# Tuning a nanobody against a YbaB/EbfC family protein

The surface our nanobody covers is largely hydrophobic: two helical stretches bearing leucine and valine, and a phenylalanine-rich segment near the C-terminus. It belongs to a YbaB/EbfC family nucleoid-associated protein from Actinophytocola. Every structure and effect on binding here is computed, not measured.

Target: MTTGDYTIDSAIARLDALAESVDREARALTGQLAGINQEAAQQKFTAGSPNSSVTATVTGAGKLVGITISGVDRRRPRTEQLSADLTATILAARSKASAAVGERLKKVVPGFFEN

Starting nanobody: QVQLVETGGGLVQAGGSLRLSCVASGGSSTIIVMGWFRQAPGKERDFVAGIWWINGVTYYQDSVKGRFTISRDNAKNTVYLQMNSLKPEDTAVYYCKALLDDSGGTSESYDVWGRGTLVTVSS

Residues are numbered sequentially along each chain, not by an antibody scheme. Each variant is built on the best design so far and compared with it.

## 1. V57I

What does V57I do to binding?

Result: It greatly improves predicted binding and is carried forward.

In the binder's CDR2 loop, V57 rests against target V101 and L105. Isoleucine keeps V101 and trades L105 for S98. Its extra carbon probably gives a closer fit along this helix.

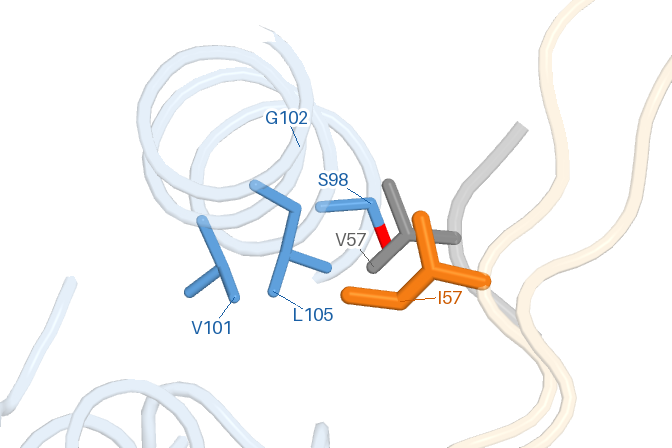
V57I beside target S98, V101 and L105, with the old side chain gray, the new one orange and target residues blue. These views use one predicted model apiece and draw its polar contacts as dashes; the description keeps to bonds found in a majority of the models.

## 2. W52Y/I54P

Does W52Y/I54P improve binding, or is it a liability?

Result: It is a severe predicted liability and is dropped.

In CDR2, W52 spans target L33, L105, K106, V109 and F113, while I54 meets target L33 and A34. The variant has no reliable bound structure. Tyrosine offers a smaller ring system and proline may distort the loop, but this pair cannot separate their effects.

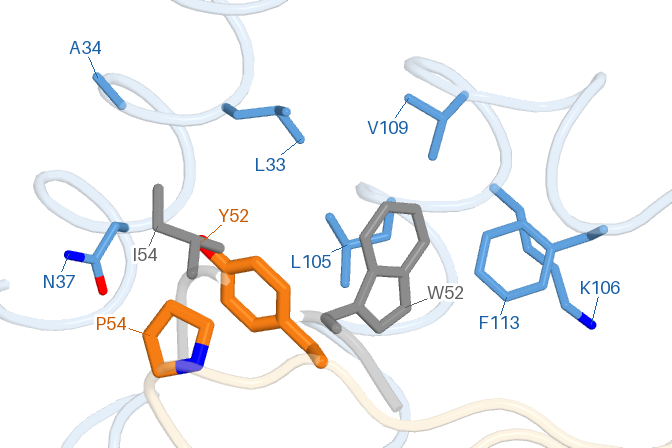
W52Y/I54P with target L33, A34, L105, V109 and F113.

## 3. I57K/L99F

What is the consequence of I57K/L99F for binding?

Result: Predicted binding is sharply reduced, so neither mutation stays.

Binder I57 lies against target S98 and V101, and L99 in CDR3 against target V109 and F112. Once both change, the nanobody cannot be placed with confidence. A charge beside the valine or an oversized ring beside the phenylalanine could be responsible.

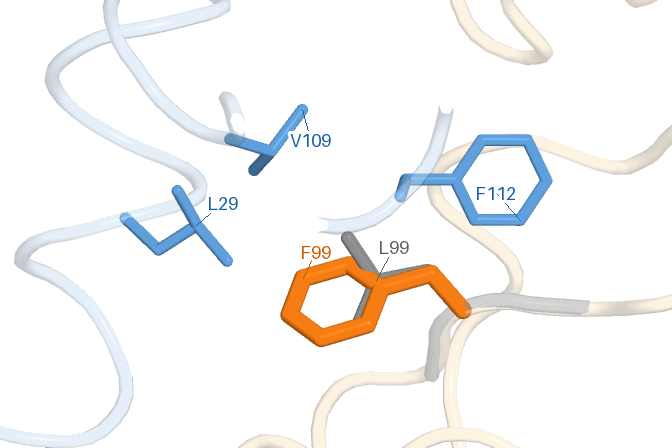
L99F, with the variant laid onto the earlier design's pose, near target L29, V109 and F112.

## 4. V33I

Does V33I leave binding better or worse than in the best design so far?

Result: Neither; predicted binding is about equal, and valine stays.

V33 in CDR1 touches target F112. Isoleucine also reaches target F113, and the binder's framework W113 picks up target N115. These added contacts bring no clear advantage.

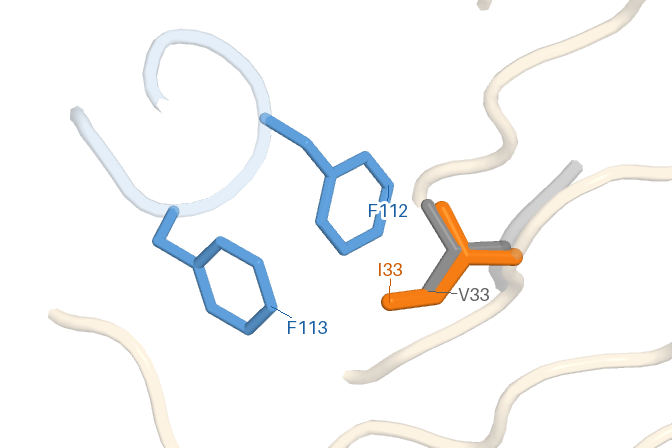
V33I beside target F112 and F113.

## 5. W52T

How does W52T affect binding?

Result: It badly impairs predicted binding, and tryptophan stays.

Binder W52 bridges target L33 on one helix and the stretch from L105 to F113. With threonine, no convincing complex emerges. This single mutation shows the tryptophan matters in the model, probably because a small polar side chain cannot cover so broad a hydrophobic patch.

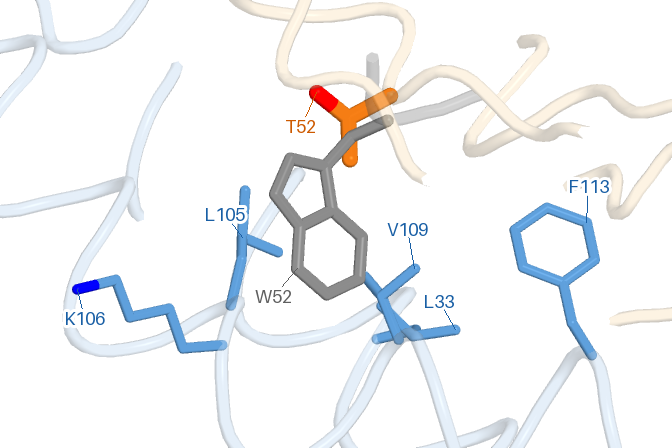
W52T among target L33, L105, K106, V109 and F113.

## 6. D101S

Is D101S a help to binding or a liability?

Result: Neither; it is predicted to be neutral and is not kept.

D101 in CDR3 only grazes target L29 and T30, and serine is similarly loose beside target A26 and T30. Binder I32 also loses target L33. The aspartate seems to contribute little.

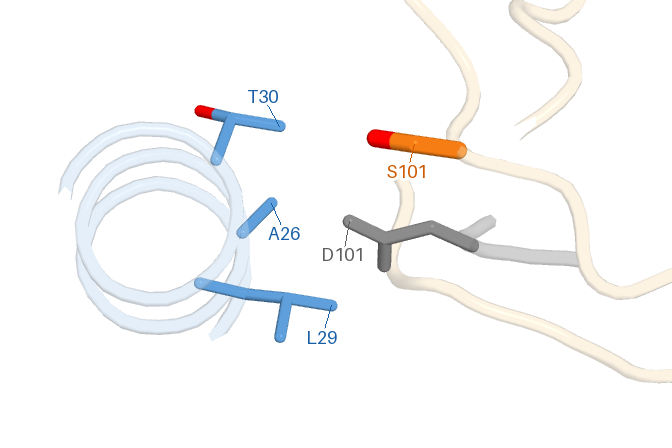
D101S near target A26, L29 and T30.

## 7. D101E

What does D101E mean for binding?

Result: Predicted binding is enhanced, and D101E joins V57I.

Where aspartate skims the surface, glutamate packs against target A28 and L29. It also hydrogen-bonds to the backbone of target L29 and T30, and to the T30 side chain. The charge is unchanged, so reach is the likely explanation: an extra methylene brings the carboxylate to its partners.

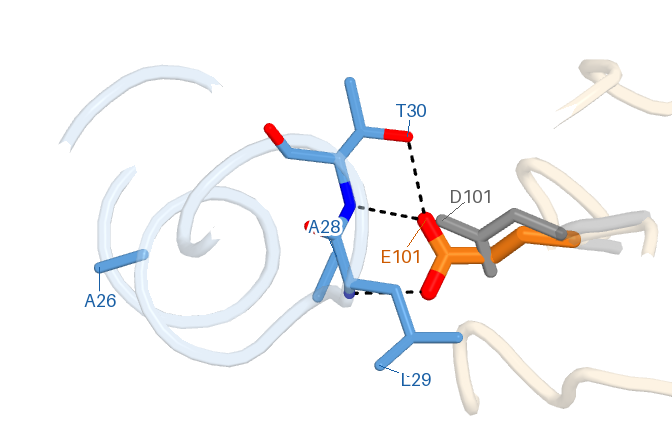
D101E beside target A28, L29 and T30.

## 8. Y59P/S107Y

Is binding better or worse with Y59P/S107Y?

Result: Better, by prediction, and both mutations are carried forward.

In CDR2, Y59 at this stage contacts target F113, while proline meets both K106 and F113. In CDR3, S107 brushes target R24 and A28, while tyrosine lies against R24, E25 and A28. Elsewhere, binder F37 gains target F112, binder I54 gains target N37, and binder I32 loses target L33. Wider coverage may explain the gain, but neither mutation can claim it alone.

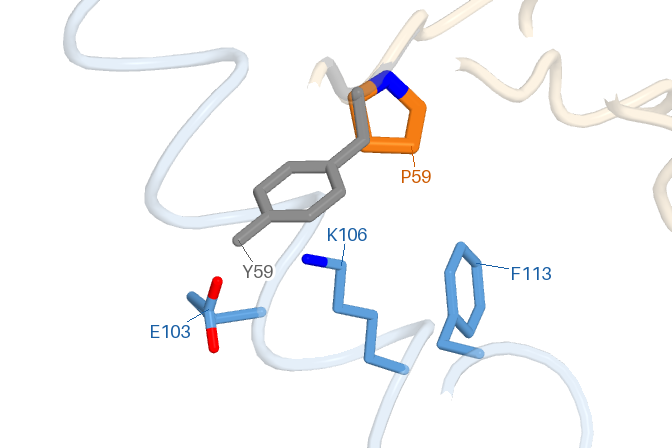
Y59P with target E103, K106 and F113.

## 9. I57T

What does I57T do to binding?

Result: It impairs predicted binding, so isoleucine stays.

Binder I57 packs against target S98 and V101, whereas threonine makes only glancing contact with S98 and L105. Valine and threonine are both shorter than isoleucine and both fare worse, suggesting that this site rewards hydrophobic reach.

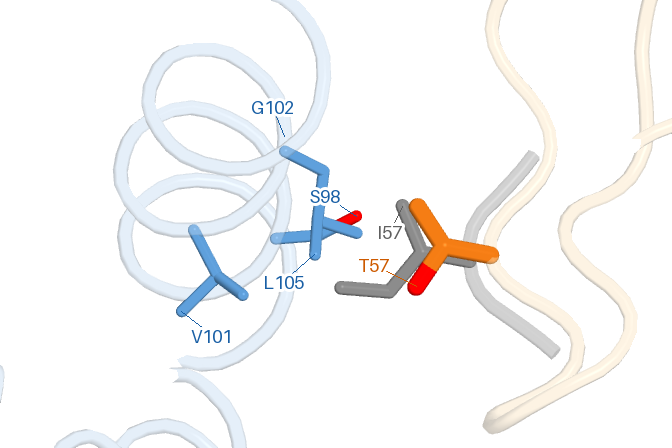
I57T beside target S98, V101 and L105.

## 10. Y107R

Does Y107R improve binding, or does it get in the way?

Result: Neither; it is neutral in the prediction, and tyrosine stays.

Arginine preserves the tyrosine's packing against target R24 and A28, forms a salt bridge with E25 and hydrogen-bonds to T30. Binder E101 also gains packing against target T30. The cost of desolvating and ordering a flexible, charged side chain may offset these additions.

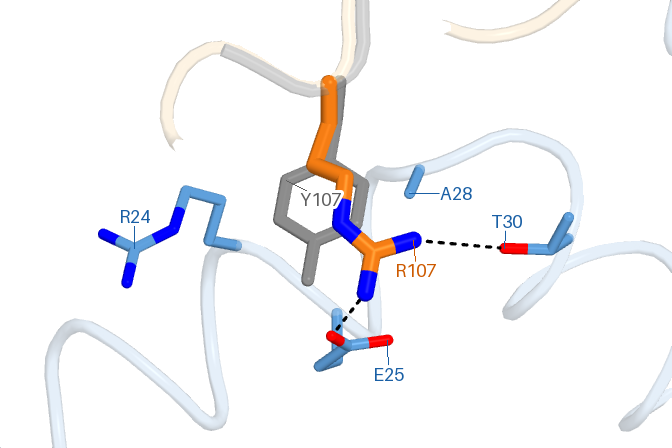
Y107R with target R24, E25, A28 and T30.

## 11. T106E

What is the consequence of T106E for binding?

Result: Predicted binding is essentially unaltered, and the mutation is left out.

Threonine and glutamate at this CDR3 position both scarcely reach target R24. No salt bridge appears, so a nearby opposite charge seems insufficient by itself.

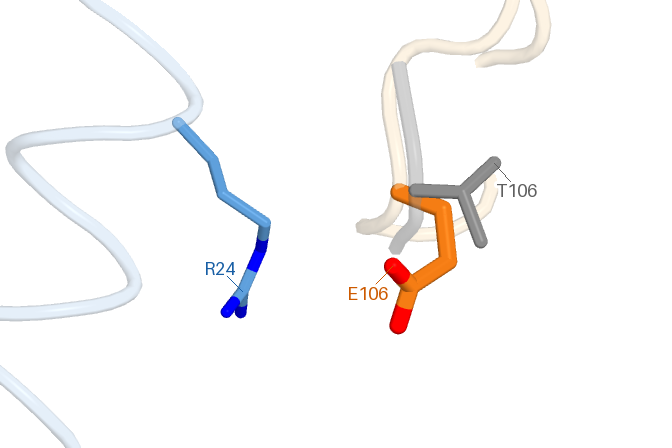
T106E near target R24.

## 12. G35A

Does G35A leave the nanobody binding better or worse?

Result: Neither; modelled binding looks about equal, and glycine stays.

G35 in CDR1 hardly meets target F112. Alanine's methyl group packs against that ring, but binder F37 loses its own contact with it. The exchange may simply cancel out.

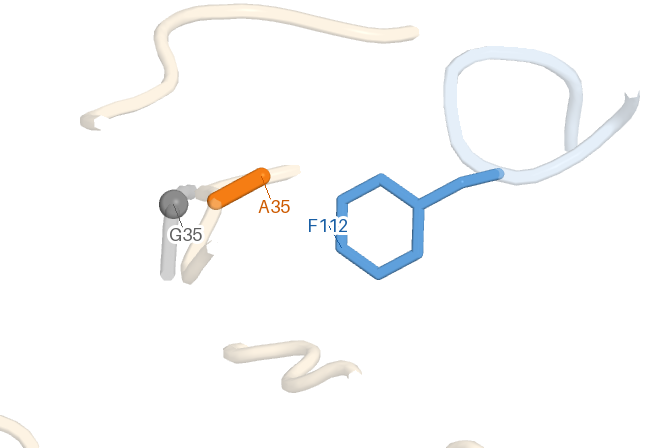
G35A beside target F112.

## 13. K97T/L99N

How does K97T/L99N affect binding?

Result: It greatly impairs predicted binding and is discarded.

In CDR3, K97 lies against target F112 and hydrogen-bonds to its backbone, while L99 contacts target L29, V109 and F112. The variant sits on the target differently: T97 has no consistent partner, and N99 hydrogen-bonds to target K96. Losing the grip around F112 is a plausible cause, though either mutation could dominate.

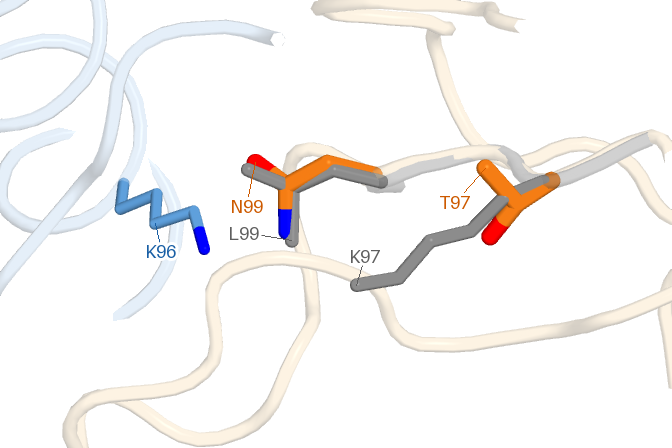
K97T/L99N and target K96, with the old binder laid onto the new pose.

## 14. I32W/N55K

Is I32W/N55K an improvement or a liability?

Result: It is a major predicted liability, and neither mutation is kept.

I32 in CDR1 now rests on target L29, and N55 in CDR2 packs against and hydrogen-bonds to target N37. The variant yields no trustworthy pose. Tryptophan may crowd the helix or lysine may forfeit the hydrogen bond; the pair cannot tell us which.

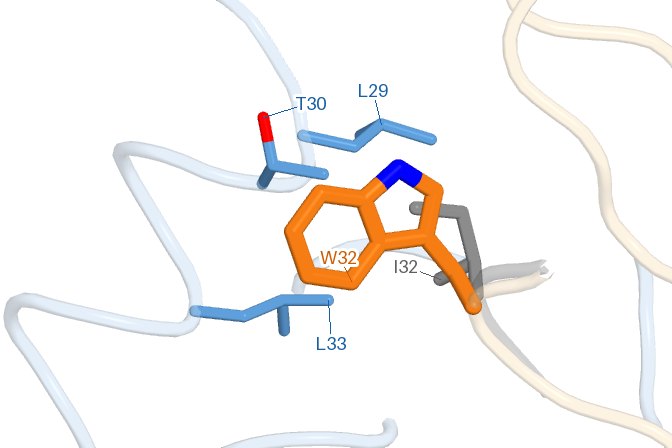
I32W, with the variant laid onto the earlier design's pose, near target L29, T30 and L33.

## 15. V33W/Y107G

What does V33W/Y107G mean for binding?

Result: Predicted binding falls steeply, and the variant is set aside.

Binder V33 touches target F112, and Y107 covers target R24, E25 and A28. No dependable placement is found for the variant. Tryptophan may be too large where isoleucine is tolerated, and glycine removes a side chain altogether, but neither effect is isolated.

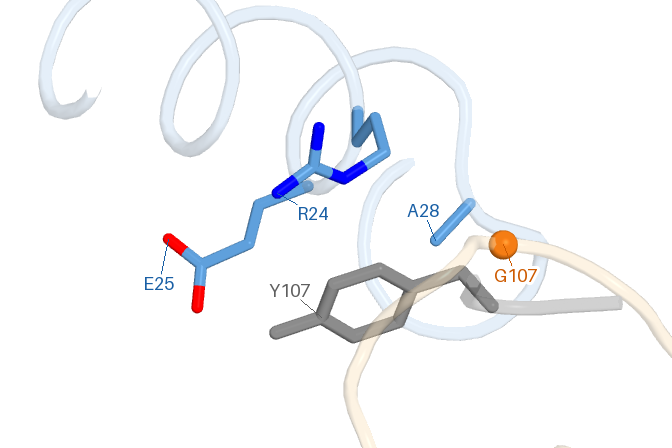
Y107G, with the variant laid onto the earlier design's pose, near target R24, E25 and A28.

## 16. I32L

Is binding better or worse with I32L?

Result: Neither; predicted binding is about the same, and isoleucine stays.

Leucine keeps the isoleucine's contact with target L29 and adds T30 and L33. Meanwhile, binder I54, L99 and E101 lose their packing against target L33, L29 and A28, respectively. Contact appears to be redistributed without net benefit.

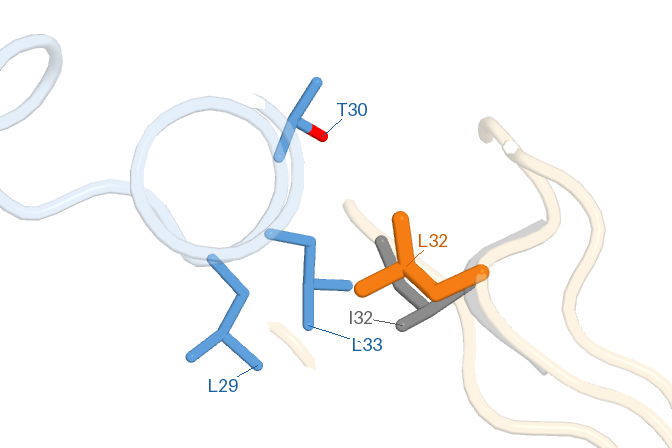
I32L beside target L29, T30 and L33.

## The best design

The best design overall carries V57I/Y59P/D101E/S107Y. It is predicted to bind far better than the starting nanobody, with a confidently modelled interface.

Final sequence: QVQLVETGGGLVQAGGSLRLSCVASGGSSTIIVMGWFRQAPGKERDFVAGIWWINGITPYQDSVKGRFTISRDNAKNTVYLQMNSLKPEDTAVYYCKALLEDSGGTYESYDVWGRGTLVTVSS

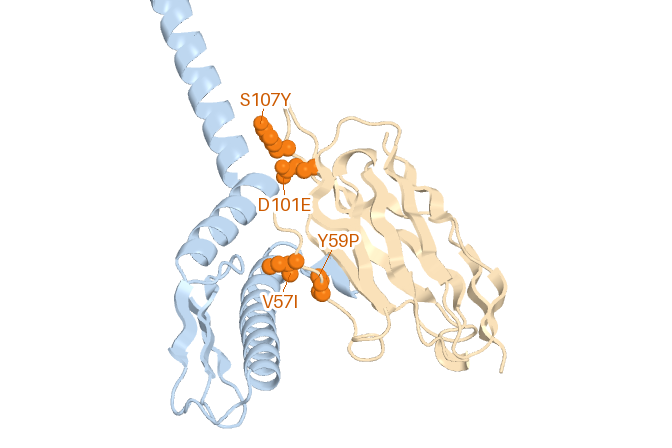
The whole final complex, with the target pale blue, the binder pale orange and side chains that differ from the start as orange spheres.

## What this target wants from a binder

The predictions favor a hydrophobic center built on binder W52, whose broad ring system joins target L33 to L105, V109 and F113. Around the target's F112 and F113 sit binder V33, F37, F47, K97 and L99, with the lysine also bonding to backbone. At binder position 57, isoleucine does better than shorter valine or polar threonine.

Toward the edge, they favor glutamate at binder position 101, long enough to hydrogen-bond to target L29 and T30. Binder P59 and Y107 help as a pair, and arginine serves about as well as tyrosine at 107.

They argue against replacing W52 with a small polar residue. On the less specific evidence of paired mutations, they also discourage swapping K97 and L99 for short polar residues, placing large aromatics at binder positions 32, 33 or 99, and using proline at 54, lysine at 55 or 57, or glycine at 107. Modest changes at 32, 33 and 35 are tolerated, but their extra contacts bring no clear gain in predicted binding.